The target is a bacterial PARCEL domain-containing protein, possibly just one domain of it. Its site is a patch of loops mixing aromatic, charged and polar side chains, and the binder is an antibody Fv.

Target sequence: MFKGAKTFSQPLNNWNTSNVTNMEYMFYGAKNFNQPIGNWNTSNVTNMEHMFDDAVSFNQDLSKWNTSKVINKHNQNIGFVNPNWKPKHQPQFNK

Starting design: VH: QVQLVQSGAEVKKPGSSVKVSCKASGGFSDGARLSWVRQAPGQGLEWMGGIGMLTGNTNYAQKFQGRVTITADESSAYMELSSLRSEDTAVYYCATSDFRRGGTAFDYWGQGTLVTVSS VL: DIQMTQSPSTLSASVGDRVTITCRASQNILSIFAWYQQKPGKAPNLLIYKADILYTGVPSRFSGSGSGTEFTLTISSLQPDDLATYYCQQIRYGYTFGQGTKVEVK

A model of the two together, with the target as the first chain:
């Protein structure tokens, strides 16, 4: 289980996420974070709870993230997000 | 445990503003959000807006956008409603959420502040 | 912009009855949803969060179910202390309360 790691001070486009299973709280309170992480491999992630809570600047398009292993409905609340981040660009849990 | 104590009842004239305060005993945690919810006499609950205690980020219900301002410090939050009308007569509650307790739901509520708007 | 519709608006039941209140969302809200109880003259109290998790200290006769657009609050055996108005709430797209369900004990 991986939780609470602060990674926004590094370029994240090269980070290999293919083995990551837990993204809970990853960008909690990351006030200035807005890196283009839409290309991350999320196929093994099981928990995204509060991942973007109070990440008040984040608005990248994550609609293509694989959420198929986020099956526990309680793990799908990504938190209180940037109000300008359109729902259609957020991770989709319509399965 | 959190105890929220609100400022006292207000009587206001149409066109004026009101500012209601909400103090948390022992201050707010860094995971807290504070919201304002009102209830007109005999009516249901209506969310007005809120503020994240860590970042100070605010969000407002569309109905109140432009008339409501929410601010906070370490131990208190404030809601100011401007251009008051008679339909703004209501009890105004502050309520908190904390992702460590009840997720994003409101688990602690202030006692309410009656604001009466009359000519 | 999202609507939450409760039914019924009022219900009357006897002590010991099973009581069911439903809430429908105009859009999919996953399970980012809560139930509150409000007694006359008092602030609301949280009963259920994440659609089906009982809040600390709430009696076990209360339960919640549902996801997506349709949610249910159940009181398995109504007690006199349960005389109140009950509100549902969606939390995915801001915060929206249902209009309330007043429960009366006959």
């Amino acid at each position: 289980m991986f939780k609470g790691a602060k990674t926004f001070s590094q370029p994240l486009n090269n980070w290999n996420t293919s083995n990551v299973t837990n993204m809970e709280y990853m960008f909690y309170g990351a006030k200035n974070f807005n890196q283009p992480i839409g290309n991350w491999n999320t196929s093994n992630v099981t928990n995204m709870e509060h991942m973007f809570d109070d990440a008040v600047s984040f608005n990248q398009d994550l609609s293509k993230w694989n959420t198929s292993k986020v099956i526990n409905k309680h793990n799908q609340n990504i938190g209180f997000v940037n109000p300008n981040w359109k729902p259609k660009h957020q991770p989709q849990f319509n399965k | 445990q959190v105890q929220l104590v609100q400022s006292g009842a207000e009587v206001k004239k149409p066109g004026s503003s009101v500012k209601v305060s909400c103090k948390a005993s022992g201050g707010f945690s860094d995971g807290a959000r504070l919201s304002w919810v009102r209830q007109a006499p005999g009516q249901g609950l209506e969310w007005m807006g809120g503020i994240g205690m860590l970042t100070g980020n605010t969000n407002y219900a569309q109905k109140f956008q432009g008339r409501v301002t929410i601010t906070a410090d370490e131990s208190s939050a404030y809601m100011e409603l401007s251009s008051l009308r008679s339909e703004d007569t209501a009890v105004y509650y502050c309520a908190t959420s904390d992702f460590r307790r009840g997720g994003t739901a409101f688990d602690y509520w202030g006692q309410g502040t009656l604001v009466t708007v009359s000519s | 912009d999202i609507q939450m519709t409760q039914s019924p608006s009022t219900l009357s039941a006897s002590v010991g009855d099973r009581v069911t209140i439903t809430c429908r969302a105009s859009q999919n809200i996953l399970s980012i949803f809560a139930w509150y109880q409000q007694k006359p003259g008092k602030a609301p109290n949280l009963l259920i969060y994440k659609a089906d998790i009982l809040y600390t200290g709430v009696p076990s006769r209360f339960s919640g179910s549902g996801s997506g657009t349709e949610f249910t609050l159940t009181i398995s055996s109504l007690q006199p202390d349960d005389l109140a108005t009950y509100y549902c709430q969606q939390i995915r797209y801001g915060y929206t309360f249902g209009q309330g369900t007043k429960v009366e004990v006959k």

Structures and outcomes alike are computed, not measured: each effect reflects a model's assessment of a predicted interface. H: and L: mark the binder's heavy and light chains, target residues have no prefix, and numbering is sequential along each chain. Each design is built from and compared with the reference, the best design so far.

## Design 1

Q: L:Ile53, in CDR-L2, rests against the target's His74. Does L:Ile53Leu gain or lose predicted affinity?

A: It gains predicted affinity and becomes the reference. Leucine meets the same histidine, so the contacts alone do not explain the gain. Its different branching may fit the ring better.

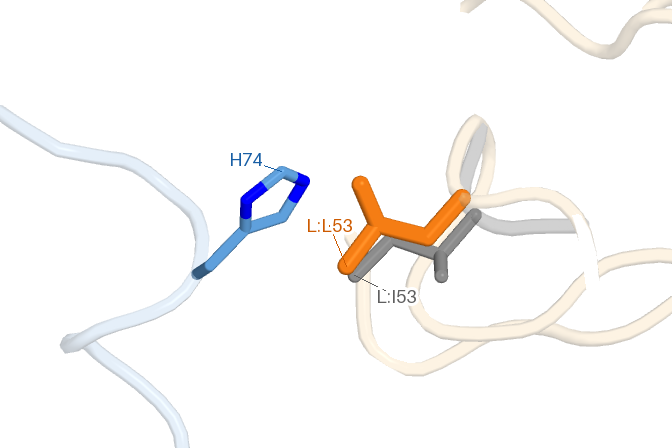
L:Ile53Leu beside His74, with the old side chain gray, the new one orange and the target blue. Only one of the repeated predictions is pictured each time, with dashes for its possible hydrogen bonds; a bond that most other predictions lack is treated as absent in the text.

## Design 2

Q: L:Ile32, in CDR-L1, leans on Asn77. Does L:Ile32Pro help or harm modelled binding?

A: It harms modelled binding, so isoleucine stays. Proline still meets Asn77, but the pose shifts. The heavy chain finds new contacts, while H:Leu54 leaves Tyr28 and H:Thr55 loses its packing against Gly29 and Asp54. Proline's rigid backbone may force this rearrangement.

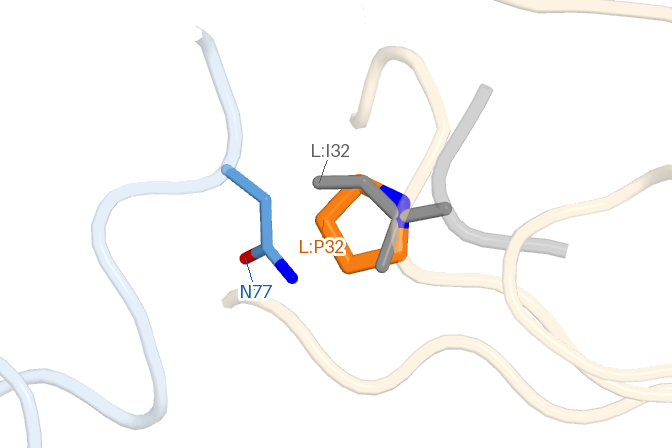
L:Ile32Pro beside Asn77.

## Design 3

Q: In CDR-H2, H:Thr55 touches Gly29 and hydrogen-bonds to Asp54, and H:Asn57 touches Val56. L:Ile32 meets Asn77. Would combining H:Thr55Asp, H:Asn57Ala and L:Ile32Thr be expected to weaken binding?

A: Yes, predicted binding is weaker, and the reference stands. The pose moves, and the new residues only graze Ser57, Asn84 and Phe80, respectively. An aspartate near Asp54 may be repelled, but no single swap can take the blame.

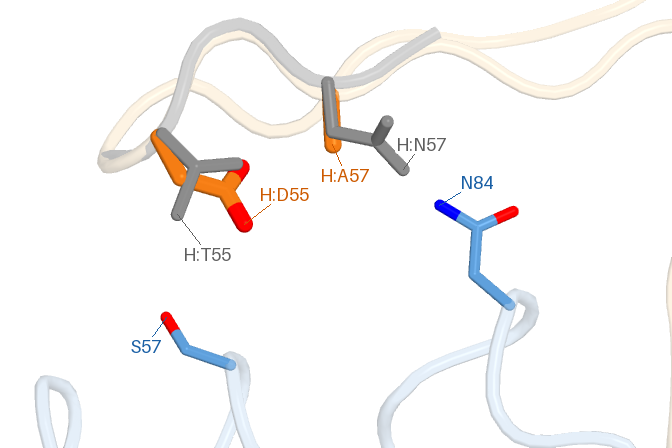
H:Thr55Asp and H:Asn57Ala with Ser57 and Asn84, the old binder laid onto the new pose.

## Design 4

Q: H:Asn57 lies against Val56. Is H:Asn57Ile predicted to make a better binder than the reference?

A: Yes, it is the better predicted binder and is carried forward. Isoleucine keeps Val56 and adds Lys31 and Asp54, while H:Thr55 trades Gly29 for Tyr28. The branched hydrocarbon probably fits against both the valine and the carbon portions of the charged residues, which offer packing surface too.

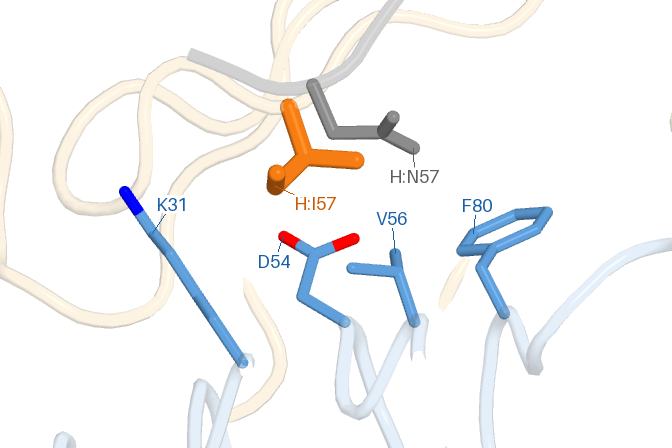
H:Asn57Ile among Lys31, Asp54, Val56 and Phe80.

## Design 5

Q: H:Gly31, in CDR-H1, just brushes Tyr28. How does H:Gly31Met fare in the model: better binder, worse or equivalent?

A: About equivalent in the model, so glycine stays. Methionine lies against Tyr25 and Tyr28, but H:Asp30 loses its salt bridge to Lys3 and H:Thr55 leaves Tyr28. A close approach of like charges, H:Arg100 and Lys3, also disappears. The gains and losses may cancel.

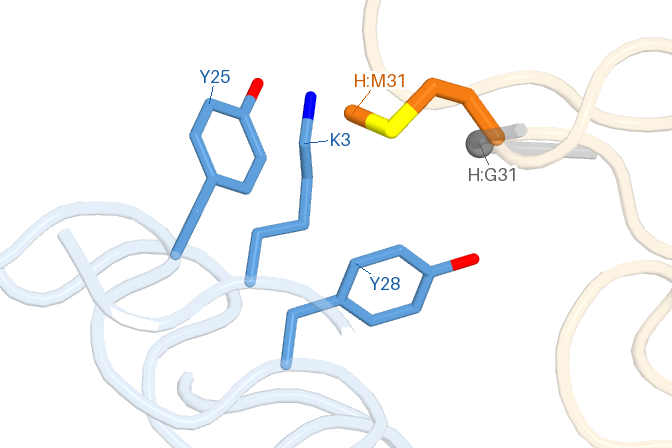
H:Gly31Met with Lys3, Tyr25 and Tyr28.

## Design 6

Q: L:Leu30, in CDR-L1, sits against Phe93. Is L:Leu30Gln predicted to be affinity-enhancing, affinity-reducing or neutral?

A: It is predicted to reduce affinity and is dropped. Glutamine only skims Gln76 and Phe93. A polar amide is probably a poor substitute for leucine's hydrophobic surface against this ring.

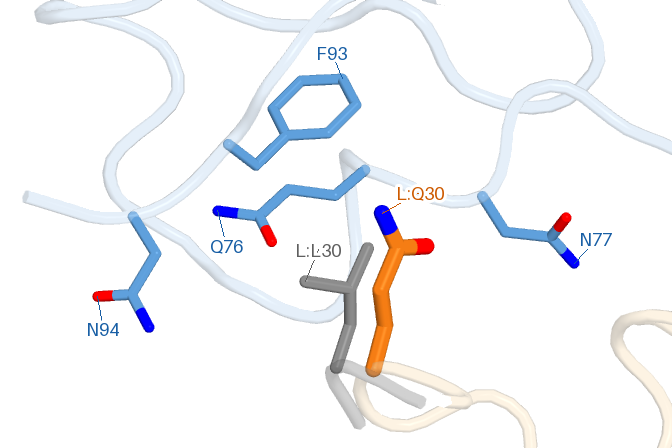
L:Leu30Gln near Gln76, Asn77, Phe93 and Asn94.

## Design 7

Q: H:Asp30 has a salt bridge to Lys3 and a backbone hydrogen bond with Tyr28. H:Ile57 covers Lys31, Asp54 and Val56, and H:Phe99, in CDR-H3, meets Tyr25, Tyr28 and His50. Do H:Asp30Val, H:Ile57Trp and H:Phe99Asn together gain or lose computed affinity?

A: They lose computed affinity, and none is kept. Valine gives up both polar links, and asparagine loses Tyr28. Tryptophan leaves Lys31 but reaches Phe80, Val81 and Pro83. Losses around Tyr28 may outweigh that wider reach, though the three effects cannot be separated.

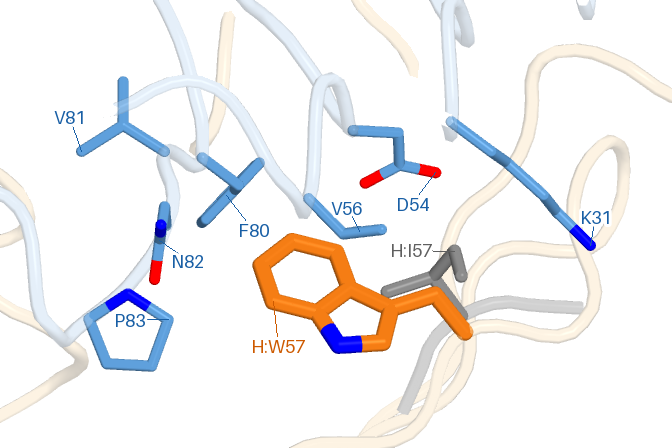
H:Ile57Trp with Lys31, Asp54, Val56 and the stretch from Phe80 to Pro83.

## Design 8

Q: H:Gly52, in CDR-H2, hardly reaches Asp54. H:Ile57 contacts Lys31, Asp54 and Val56, and L:Leu53 contacts His74. Do H:Gly52Ser, H:Ile57Asn and L:Leu53Ile help or harm predicted binding?

A: They harm predicted binding greatly, and the reference holds. Serine hydrogen-bonds to Asp54 and isoleucine keeps His74, but asparagine retains only Val56. Undoing two earlier gains probably matters, while serine's own effect remains unknown.

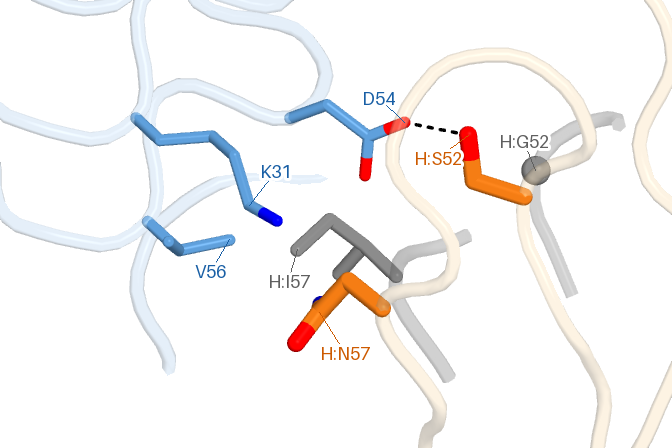
H:Ile57Asn and H:Gly52Ser with Lys31, Asp54 and Val56.

## Design 9

Q: L:Ile91, in CDR-L3, presses against Phe80. Would L:Ile91Gln be expected to bind less well than the reference?

A: No, it is expected to bind better and becomes the reference. Glutamine only brushes Phe80, and Lys3 loses both its salt bridge with H:Asp30 and its proximity to the like-charged H:Arg100. These contacts do not readily explain the gain.

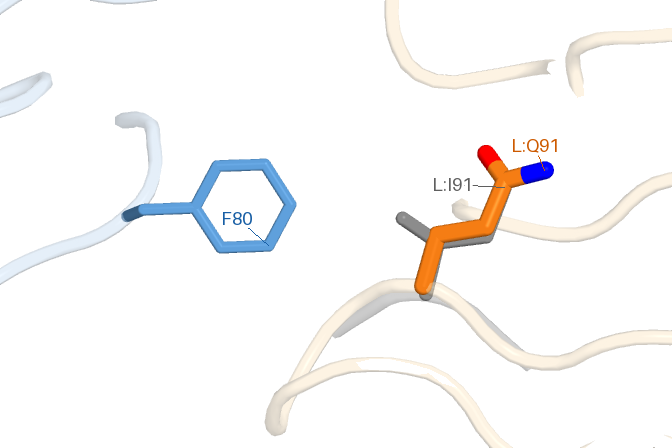
L:Ile91Gln beside Phe80.

## Design 10

Q: H:Ile57 still spans Lys31, Asp54 and Val56. Does H:Ile57Asn alone make a better modelled binder?

A: No, the modelled binder is far poorer, so isoleucine stays. Asparagine holds only Val56, and H:Thr55 slips from Tyr28 back to Gly29. This mirrors design 4 and supports the inference that isoleucine's fit across this patch matters.

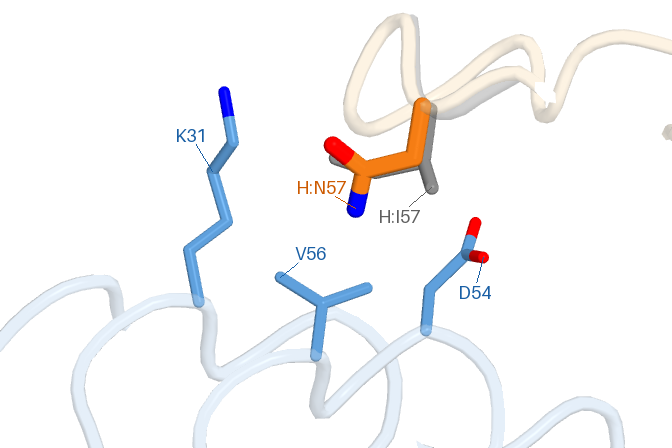
H:Ile57Asn with Lys31, Asp54 and Val56.

## Design 11

Q: In CDR-H2, H:Leu54 rests on Tyr28, and H:Ile57 on Lys31, Asp54 and Val56. L:Asn28, in CDR-L1, grazes Asn94. With H:Leu54His, H:Ile57Leu and L:Asn28Thr, is predicted binding better, worse or equivalent?

A: Predicted binding is worse, and the swaps are discarded. Histidine scarcely meets Tyr28, leucine misses Val56, and threonine has no consistent partner. The H:Asp30 salt bridge returns, but so does H:Arg100's approach to Lys3. Looser CDR-H2 packing is a plausible cause, although no swap is isolated.

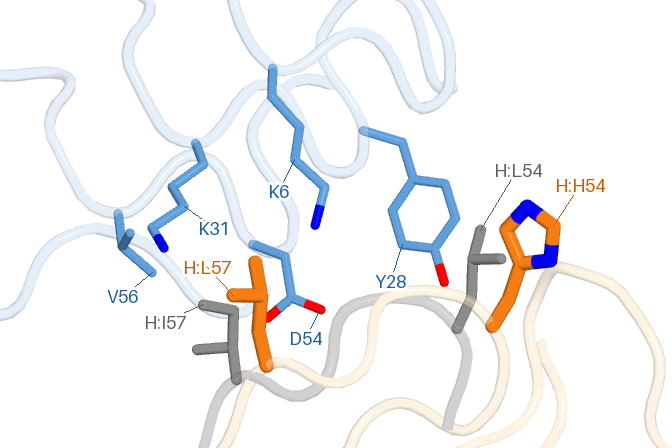
H:Ile57Leu and H:Leu54His with Lys6, Tyr28, Lys31, Asp54 and Val56.

## Design 12

Q: L:Ser31, in CDR-L1, lies against Lys73. Does the model class L:Ser31Pro as affinity-enhancing, affinity-reducing or neutral?

A: Strongly affinity-reducing in the model, so serine remains. Proline keeps Lys73, yet H:Thr55 loses Tyr28 and H:Thr104 loses Phe80. Proline restricts the backbone and removes its amide hydrogen, which may distort the loop and unsettle distant contacts.

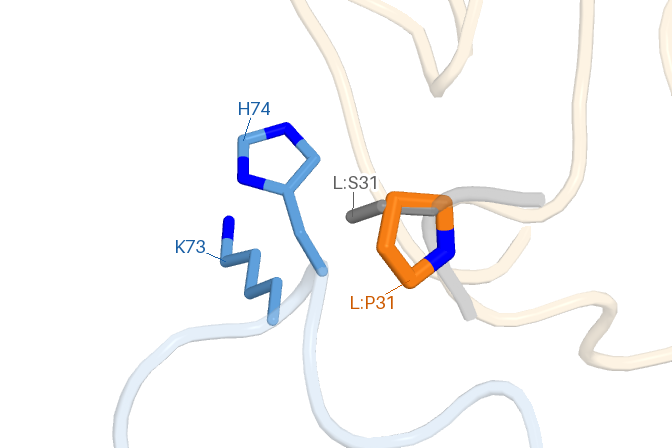
L:Ser31Pro beside Lys73 and His74.

## Design 13

Q: H:Asn59, in CDR-H2, makes glancing contact with Phe80. Does H:Asn59Lys gain or lose predicted affinity?

A: It loses predicted affinity and is set aside. Lysine lies more fully against Phe80, so the contacts do not account for the loss. Placing a charge beside a hydrophobic ring, with no salt bridge to the target, may cost more than the packing returns.

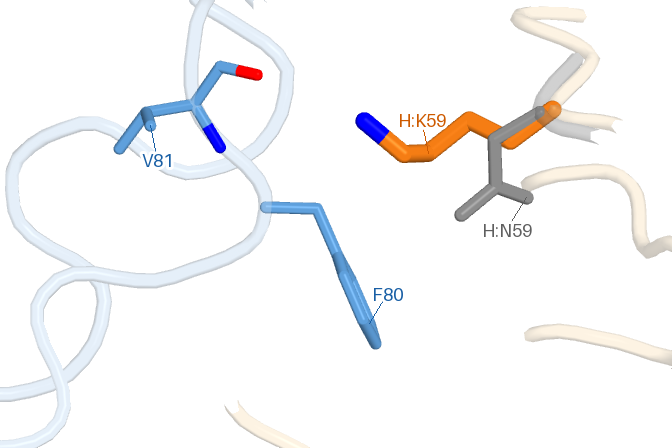
H:Asn59Lys beside Phe80 and Val81.

## Design 14

Q: H:Phe99 sits among Tyr25, Tyr28 and His50. In CDR-L3, L:Arg92 skims Gln90 and L:Gly94 skims Phe80. Do H:Phe99Met, L:Arg92Lys and L:Gly94Leu help or harm computed binding?

A: They help computed binding, and all three enter the reference. Methionine keeps the aromatic partners and adds a backbone hydrogen bond with Tyr25. Leucine settles against Phe80, lysine grazes it, and H:Asp30 regains its salt bridge to Lys3. Methionine's flexibility and better cover for Phe80 may both contribute, but the credit belongs to the set.

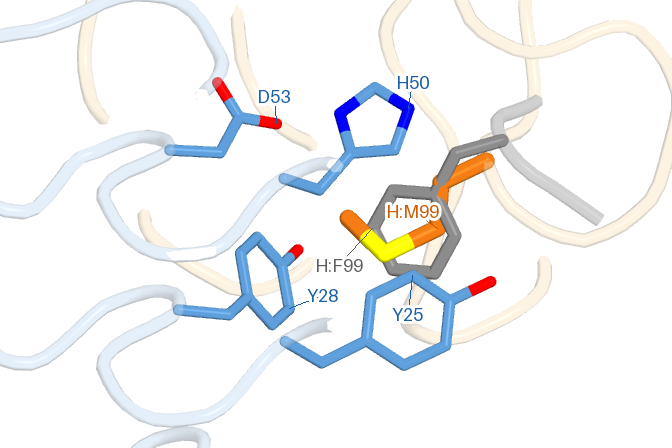
H:Phe99Met among Tyr25, Tyr28, His50 and Asp53.

## Design 15

Q: L:Gln91 touches Phe80 only lightly. Would L:Gln91Leu be predicted to bind less well than the reference?

A: Yes, it is predicted to bind far less well, so glutamine stays. Leucine finds no stable target contact. H:Asn59 and H:Gly102 gain contacts, but Tyr28 loses its hydrogen bond with H:Asp30 and its packing with H:Met99, and H:Thr104 leaves Phe80. Since glutamine outperforms both isoleucine and leucine, its polar group may help position the neighbouring loops.

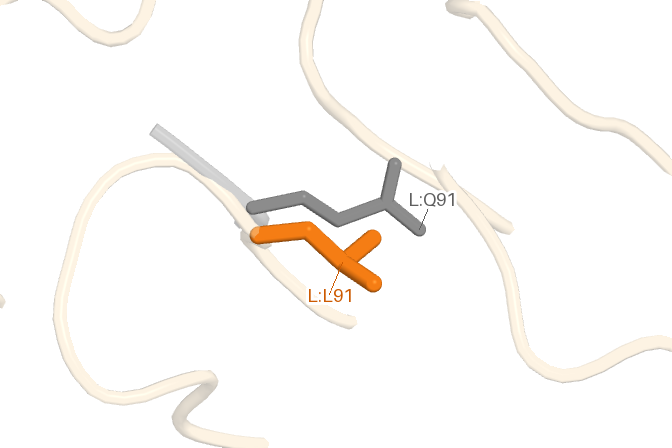
L:Gln91Leu, with no target residue close enough to be drawn.

## The resulting binder

Design 14 is the best overall, with far better predicted binding than the start. It carries H:Asn57Ile, H:Phe99Met, L:Ile53Leu, L:Ile91Gln, L:Arg92Lys and L:Gly94Leu.

Final sequence: VH: QVQLVQSGAEVKKPGSSVKVSCKASGGFSDGARLSWVRQAPGQGLEWMGGIGMLTGITNYAQKFQGRVTITADESSAYMELSSLRSEDTAVYYCATSDMRRGGTAFDYWGQGTLVTVSS VL: DIQMTQSPSTLSASVGDRVTITCRASQNILSIFAWYQQKPGKAPNLLIYKADLLYTGVPSRFSGSGSGTEFTLTISSLQPDDLATYYCQQQKYLYTFGQGTKVEVK

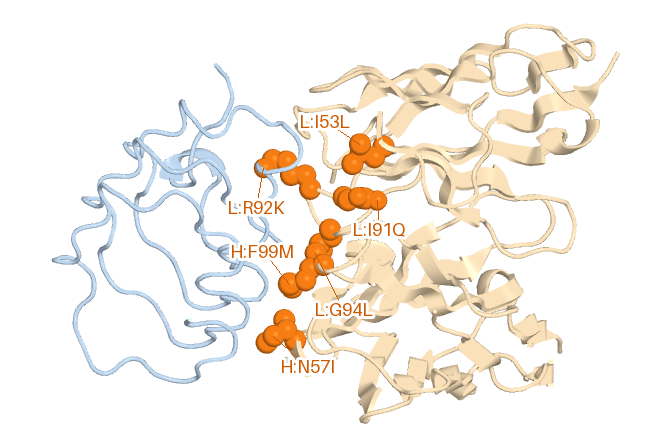
The whole final complex, with the target pale blue, the binder pale orange and side chains that differ from the start as orange spheres.

## What this target wants

The predictions favor well-fitted nonpolar side chains, most clearly H:Ile57 across Lys31, Asp54 and Val56, along with L:Leu53 against His74 and L:Leu30 against Phe93. H:Met99 among Tyr25, Tyr28 and His50 and L:Leu94 on Phe80 are favored as a set with L:Lys92. Polar L:Gln91 is preferred despite making little contact.

Complementary charges complete the modelled interface: H:Asp30 with Lys3, H:Arg33 with Asp53 and Asp54, L:Lys50 with Glu49, and L:Asp52 with Lys73, though none is tested alone.

The predictions disfavor proline at L:31 or L:32, asparagine at H:57, glutamine at L:30, lysine at H:59, and leucine or isoleucine at L:91. Many poorer designs also loosen the hold on Tyr28, so the predictions favor preserving the contacts around that ring.